# A nanobody against a clostridial Tim44-like domain

The surface this nanobody covers brings together a helical stretch near the target's N-terminus, a strand running into an acidic loop, and the C-terminal tail. The target is a Tim44-like domain-containing protein from Clostridium, and the sequence may represent just one domain of it.

Target sequence: MGKMKKNIIRSYNIIQKSKKNKELLKTISMYDNTLEYKTLRERVAICFYIIQESWMKNEISRAKNYMSEKLYSMYSKKINELRTRNRINIAEDIILVNVKPIEVIIGETDNNDYIWMYVKGTRKSYQLDAESKSAIKETLDKGVFKEYWKFIRGSEGWILDETLKLDDVSEKVYFEERLCS

Starting nanobody: QVQLVESGGSLVQPGGSLRLSCAASGRAYSLVATGWFRQAPGKEREFVAAISLVDGTINYADSAKGRFTLSRDNTKNTVYLQMNSLKPDDTAVYYCAAQNRVSDSYTESYFKYWGQGTQVTVSS

Folding the sequences together gives this model.
Amino acid sequence: MGKMKKNIIRSYNIIQKSKKNKELLKTISMYDNTLEYKTLRERVAICFYIIQESWMKNEISRAKNYMSEKLYSMYSKKINELRTRNRINIAEDIILVNVKPIEVIIGETDNNDYIWMYVKGTRKSYQLDAESKSAIKETLDKGVFKEYWKFIRGSEGWILDETLKLDDVSEKVYFEERLCS
Amino acid sequence: QVQLVESGGSLVQPGGSLRLSCAASGRAYSLVATGWFRQAPGKEREFVAAISLVDGTINYADSAKGRFTLSRDNTKNTVYLQMNSLKPDDTAVYYCAAQNRVSDSYTESYFKYWGQGTQVTVSS
């Protein structure tokens, strides 16, 4: 199956899952108003922009309360690697375009609740040499990014736990599970 | 945290009728579909009927069409299976099952929660 056909089928499936999950959120939000779709979209936007801002200039600690300890540790390691290479991440023209719920799971306890969101945005990103402040042209990436973001409950609201690039994921493995013996 | 409890299983004569109930409790507000499977002695468990709790669509297995009717109460926490014109071949343990995530399939593996089953016996 060609890449164009795969992308068209993926987009259709995301739209269909989103429609069904938005209807589910109408019911669930009567029991937990943080799951009202508009409220949840606003929370995802806050997490999105704070994390992007903190990622710039290697200041991930500013986003600590908006992500799981696991994700924070992973991002901290990546930032440290950039520091040893004397590089700074720059992101400009950051726009969150769309957020769609593709999976909403209410588990056995609050600790088992999670939400996968399709997140579409645009940005221009590159790295600077930290000493010269010169842009490193071969690191330039401009355009649309599309990812799946997993949210879990934190002490003060939903927090980011995992991100997946669309090109790197099998939706069947992550969003469709068989019950095993 | 979701519990499904079936009731209404009984011994009945051929041609008779029986109504099964499935009550959901706990964190049941997140369920997206509820339905019924059955398992006769020596056979694999098979789909009977399910209702989407999101849009109300009902699907029946061929063996159930025209004889069984699936319905729900206004609270969406109880689902009923009305079984009419019962035959000896309908003898089975009937299981209530529920899905906890949006899905396009009523294959058994897409149901997360299961009740313990209620026996239906159709015998002359």

Both chains are numbered sequentially, with no antibody numbering scheme. Every structure and outcome here comes from a prediction model, and real binding may differ. Each mutant is made from the running best and compared with it.

## CDR1 and the hydrophobic patch

The first mutant, S30N, ranks about level with the starting design. Serine at this CDR1 position lies against the target's I28 and I106, and asparagine keeps the same neighbours. Neither small polar side chain has much to offer isoleucine, which may explain the tie. The starting design stays.

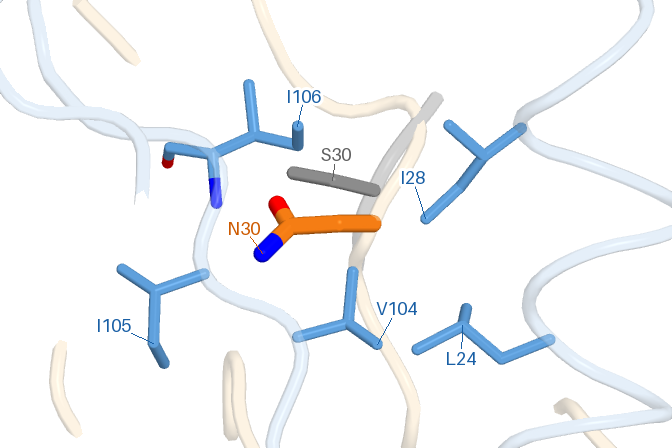
S30N beside target L24, I28 and V104 to I106, with the old side chain gray, the new one orange and target residues blue. Dashes in these pictures mark polar contacts in a single prediction; some don't hold up in repeat predictions, and the text doesn't count them.

With Y29L in CDR1 and S103Q in CDR3, the modelled interaction gets much weaker. The binder's Y29 spreads its ring over target I28, Y31 and I106, while S103 only grazes target K20. The mutant cannot be placed reliably, so its contacts are unknown. Leucine may cover that hydrophobic patch poorly, but the longer glutamine could also be responsible. Neither is kept.

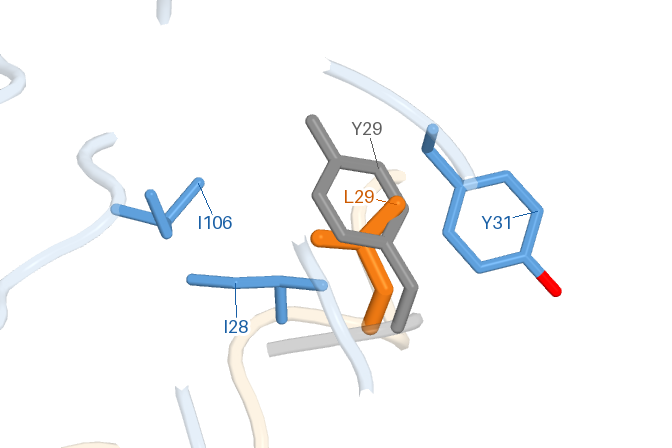
Y29L with target I28, Y31 and I106.

## The helix around target K20

Pairing V102I with F111Y, both in CDR3, has a positive predicted effect. Valine at 102 touches target K20 and N21, and isoleucine's extra carbon extends the contact to L24. Position 111 has no persistent partner on the target with either ring.

Elsewhere, the binder's V54 reaches L24, N100 hydrogen-bonds to the backbone of target I106, and K112 meets target E108, while Q1 and R27 stop resting against E108 and I106, respectively. Better burial of L24 is a plausible explanation, although the two substitutions cannot be separated. This becomes the running best.

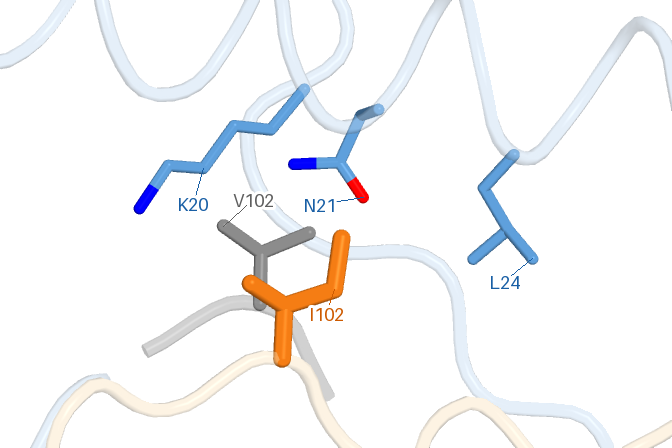
V102I with target K20, N21 and L24.

The mutant carrying V32L in CDR1 and I102R in CDR3 ranks far lower. Both original side chains lean on target L24, and I102 also meets K20 and N21. No trustworthy pose emerges for the mutant. Arginine would bring a positive charge near K20, and leucine might crowd L24, so either could be the cause. The binder keeps V32 and I102.

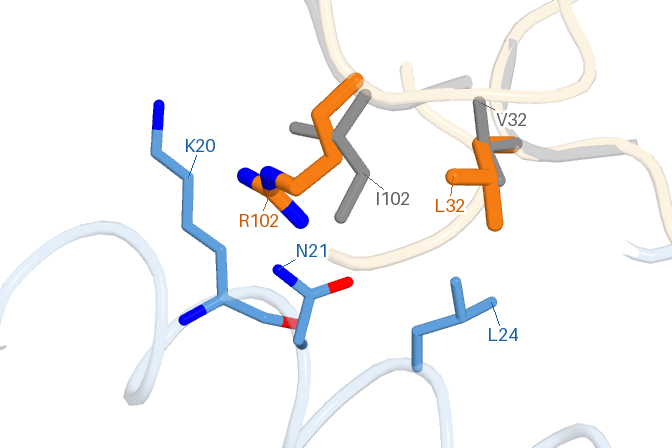
I102R and V32L laid onto the earlier design's pose, with target K20, N21 and L24.

S52D in CDR2, together with Q99R in CDR3, makes the modelled interaction stronger. Serine at 52 has no regular partner, whereas aspartate forms a salt bridge with target K20. The binder's D55 now pairs with that lysine too, and D104 lets go of it, so K20 trades an acidic partner in CDR3 for an acidic cluster in CDR2. That seems the likeliest source of the gain, but R99 may help indirectly, even though it stays off the target as the glutamine did. Both are carried forward.

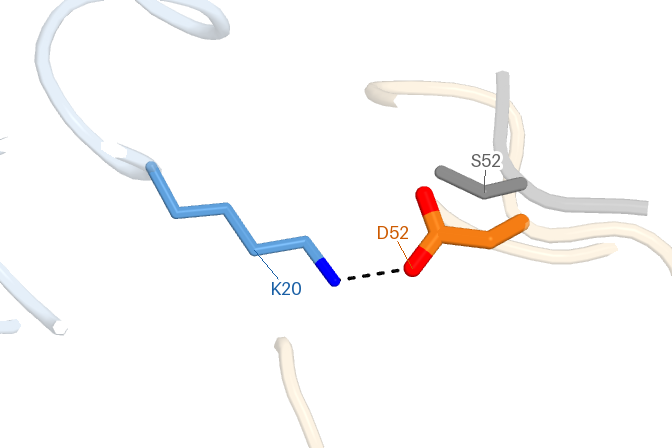
S52D with target K20.

For R27N in CDR1 with D55G in CDR2, the predicted effect is strongly negative. The binder's R27 forms salt bridges with target D110 and D113 and hydrogen-bonds to the backbone of G107 and T109, despite the like charge of target R153 nearby. Asparagine is shorter and neutral, and glycine at 55 has no carboxylate to offer K20. The model finds no dependable placement, and with charges removed at both sites, the loss cannot be assigned to one. The running best is unchanged.

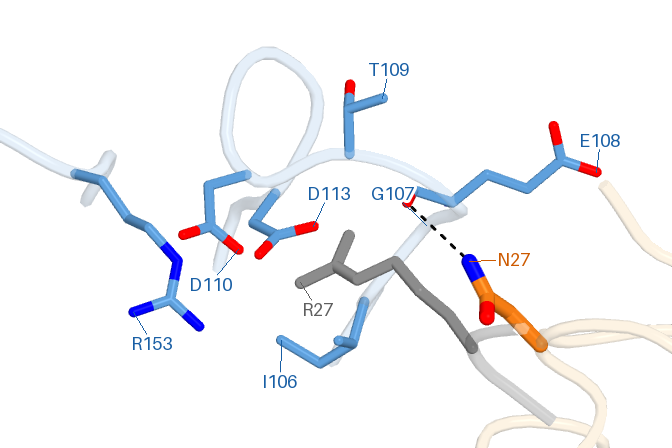
R27N with target I106 to D110, D113 and R153.

## The C-terminal tail and the edges of the site

On its own, Y111M in CDR3 ranks higher. The tyrosine only brushes target C180, and methionine makes no lasting contact at all, while the binder's K112 loses its touch on target E108. The contacts do not explain this gain. A flexible side chain may let CDR3 settle differently, but that is conjecture. M111 joins the running best.

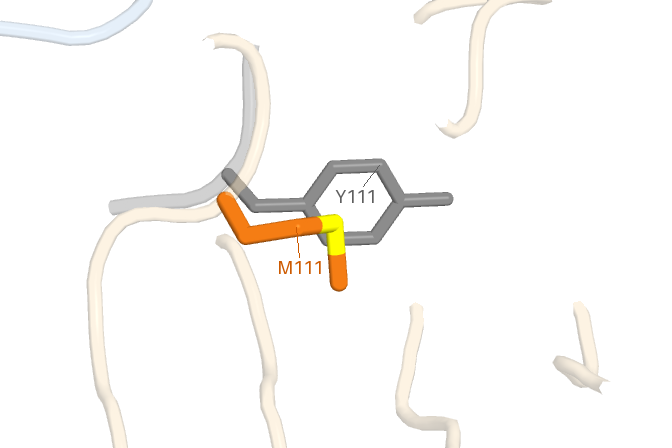
Y111M, with no target residue near enough to be drawn.

Next door, Y110N leaves the modelled interaction essentially unchanged. The binder's tyrosine rests on L179 in the target's tail, and asparagine gives up that contact without finding another. The ring apparently contributes little here, though the substitution brings no advantage and is dropped.

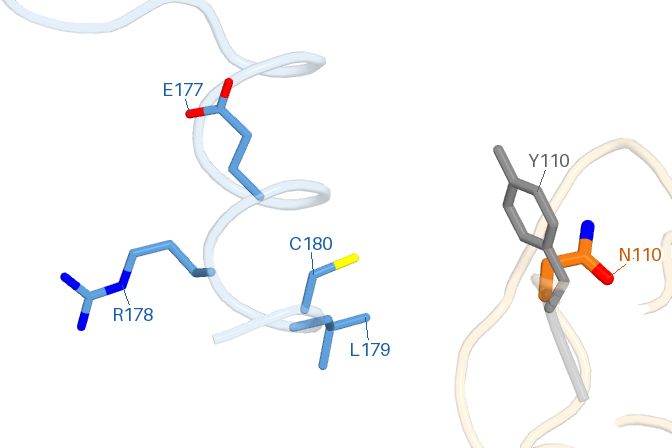
Y110N with target E177 to C180.

Combining S30M in CDR1 with S109I in CDR3 has a neutral predicted effect. Serine at 30 now touches only target I106, and methionine stretches on to G107 and E108. At 109, a serine skimming target L179 and C180 gives way to an isoleucine lying against L179. The binder's R27 regains I106, while Q1 loses a backbone hydrogen bond to E108. The added contact yields no net benefit, and both serines stay.

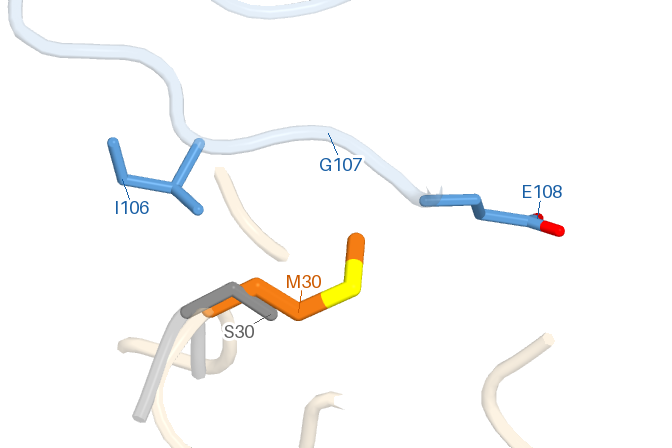
S30M with target I106, G107 and E108.

The modelled interaction weakens sharply with Y29G and Y110F. Glycine at 29 retains only a glancing contact with target I28, where tyrosine covers I28, Y31 and I106. Phenylalanine at 110 sits by target E177 instead of L179. The binder also loses Q1's backbone bond to E108 and V54's contact with L24. Since Y110N is tolerated, the uncovered patch beneath position 29 is the likelier cause. The pair is discarded.

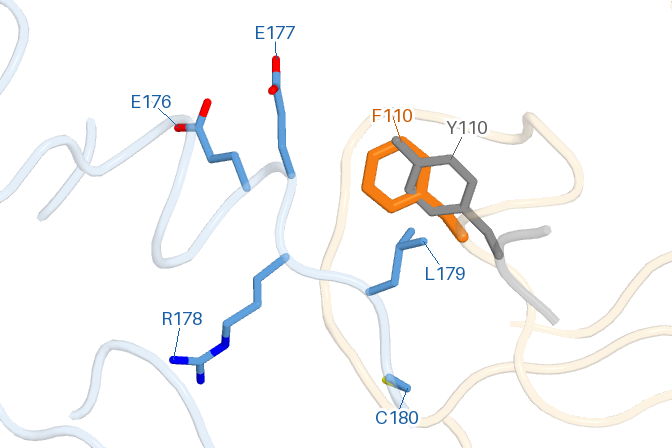
Y110F with target E176 to C180.

A mutant with V54I in CDR2 and Y110N ranks much the same as the running best. Isoleucine meets the same target residues as valine, namely K20, E23 and L24, and asparagine again comes away from L179. Given that Y110N alone is neutral, the extra carbon at 54 seems to add little. Neither is retained.

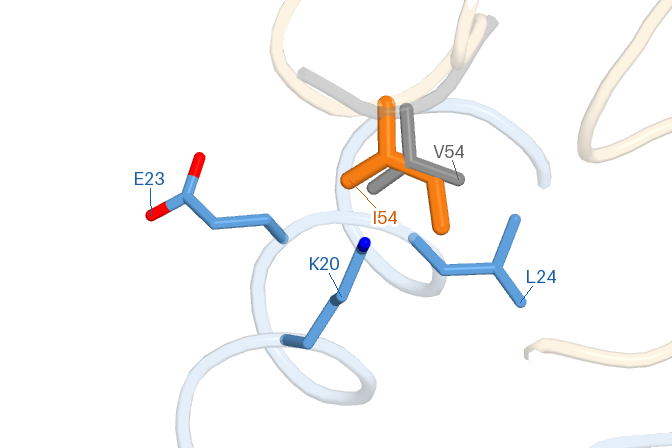
V54I with target K20, E23 and L24.

## The acidic loop and adjoining strand

R27Y alone has a large negative predicted effect. Tyrosine lies against target G107, but the arginine's salt bridges to D110 and D113 and its hydrogen bonds to the loop backbone are gone. The disturbance spreads: the binder's Y29 leaves target I106, and Q1 and Y113 leave E108. New contacts, from binder S30 to the I106 backbone and binder Y110 to C180, do not compensate.

This mutant isolates position 27, and suggests that the loop needs a long, positively charged hydrogen-bond donor. Relief from the nearby target R153 is evidently not enough, and R27 stays.

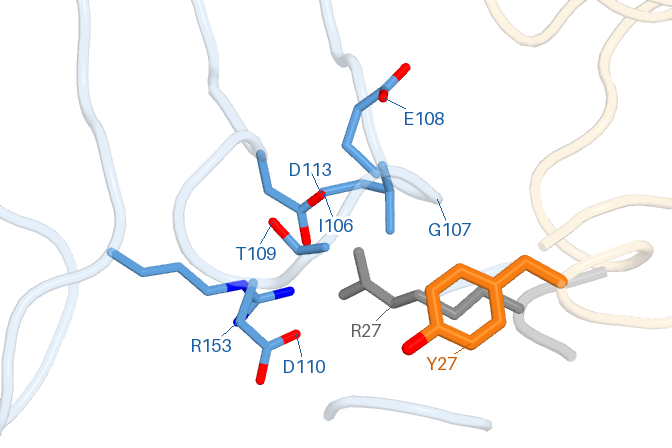
R27Y with target I106 to D110, D113 and R153.

R27F with R101Y in CDR3 ranks far below the running best. Phenylalanine, like tyrosine, is left touching only target G107. The binder's R101 forms a salt bridge with target E103, hydrogen-bonds to Y114, and runs along I105, C180 and the like-charged R178. Tyrosine there keeps I105 and picks up L179, but loses the polar links. Binder Y29 again leaves I106, and Y110 shifts from L179 to C180.

Replacing R27 is very costly by itself, so this mutant cannot tell us how much R101 matters. Both arginines remain.

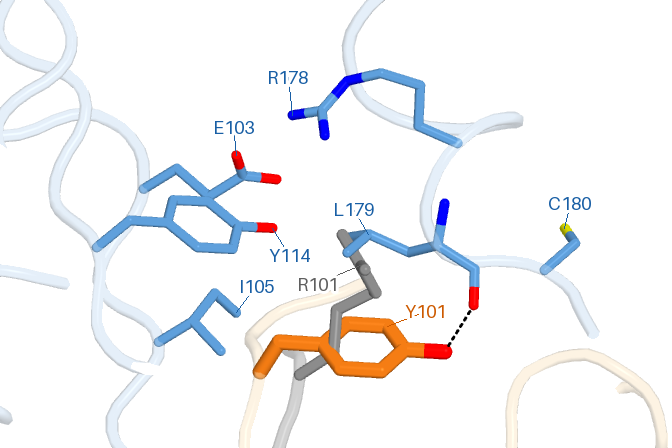
R101Y with target E103, I105, Y114 and R178 to C180.

## Side chains around the rim

Introducing D55Y and Y110W makes no appreciable difference to the modelled interaction. Tyrosine at 55 exchanges the salt bridge to target K20 for a hydrogen bond to its backbone and contact with K20 and E23. Tryptophan at 110 stays on target L179, which binder R101 now also reaches. The charge at 55 therefore looks replaceable, perhaps because D52 is still there to serve K20. The running best holds.

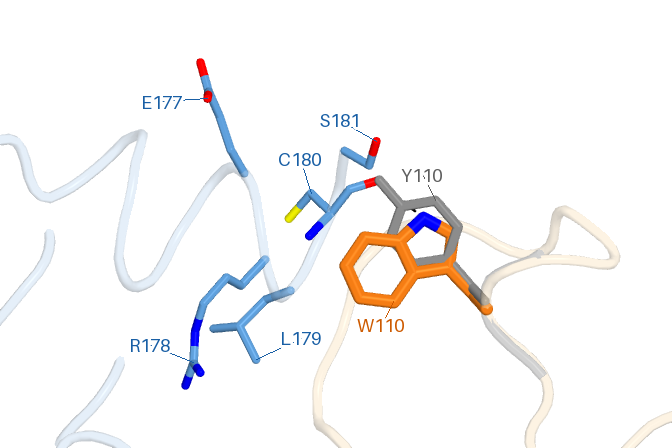
Y110W with target E177 to S181.

Y29L with S109G ranks lower. Leucine keeps target I28 and Y31 but no longer reaches I106. Glycine at 109 forms a backbone hydrogen bond with target C180, which the serine only skims. Incomplete coverage of the hydrophobic patch would fit the other substitutions at 29, although glycine might also loosen CDR3. The drop is milder than for Y29L with S103Q, but both the partner substitution and the background differ. This pair is not kept.

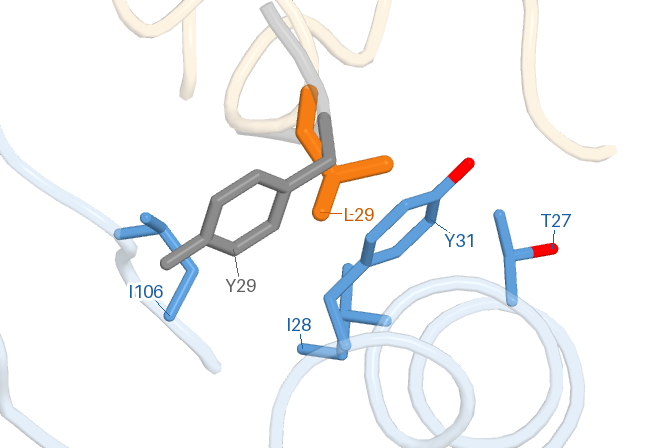
Y29L with target T27, I28, Y31 and I106.

## The assembled interface

The best design overall is the one reached with Y111M. It differs from the start by S52D, Q99R, V102I and F111M, ranks far higher, and has a confidently predicted interface.

Final nanobody: QVQLVESGGSLVQPGGSLRLSCAASGRAYSLVATGWFRQAPGKEREFVAAIDLVDGTINYADSAKGRFTLSRDNTKNTVYLQMNSLKPDDTAVYYCAARNRISDSYTESYMKYWGQGTQVTVSS

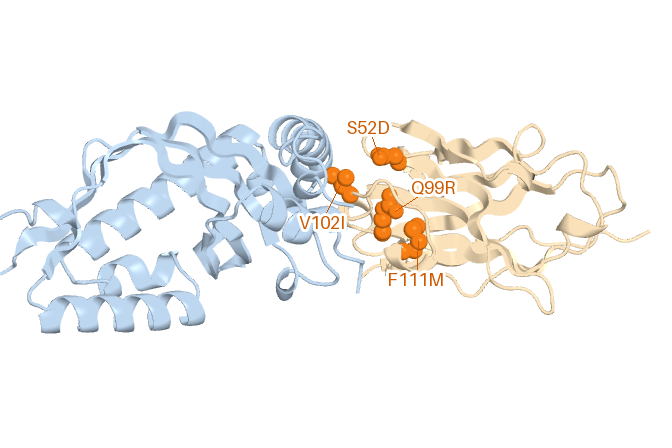
The final complex, with the target pale blue, the binder pale orange and side chains that differ from the start as orange spheres.

## What this target wants

The predictions most clearly favor arginine at binder position 27, facing target D110, D113 and the loop backbone. They also favor tyrosine at 29, spanning target I28, Y31 and I106, although it is never changed alone. Along the helix, they point to aspartate at 52 for target K20 and compact aliphatic side chains at 32, 54 and 102, around K20 and L24. Arginine at 101 suits target E103 and Y114, but its own contribution is untested. Methionine beats tyrosine at 111 for reasons the contacts leave open.

Binder positions 30, 55 and 110 accept varied side chains, and extra bulk there or at 54 and 109 brings no predicted gain. The changes to avoid are a neutral residue at 27, a smaller one at 29 and, more tentatively, added bulk at 32 or a positive charge at 102 beside the target's K20.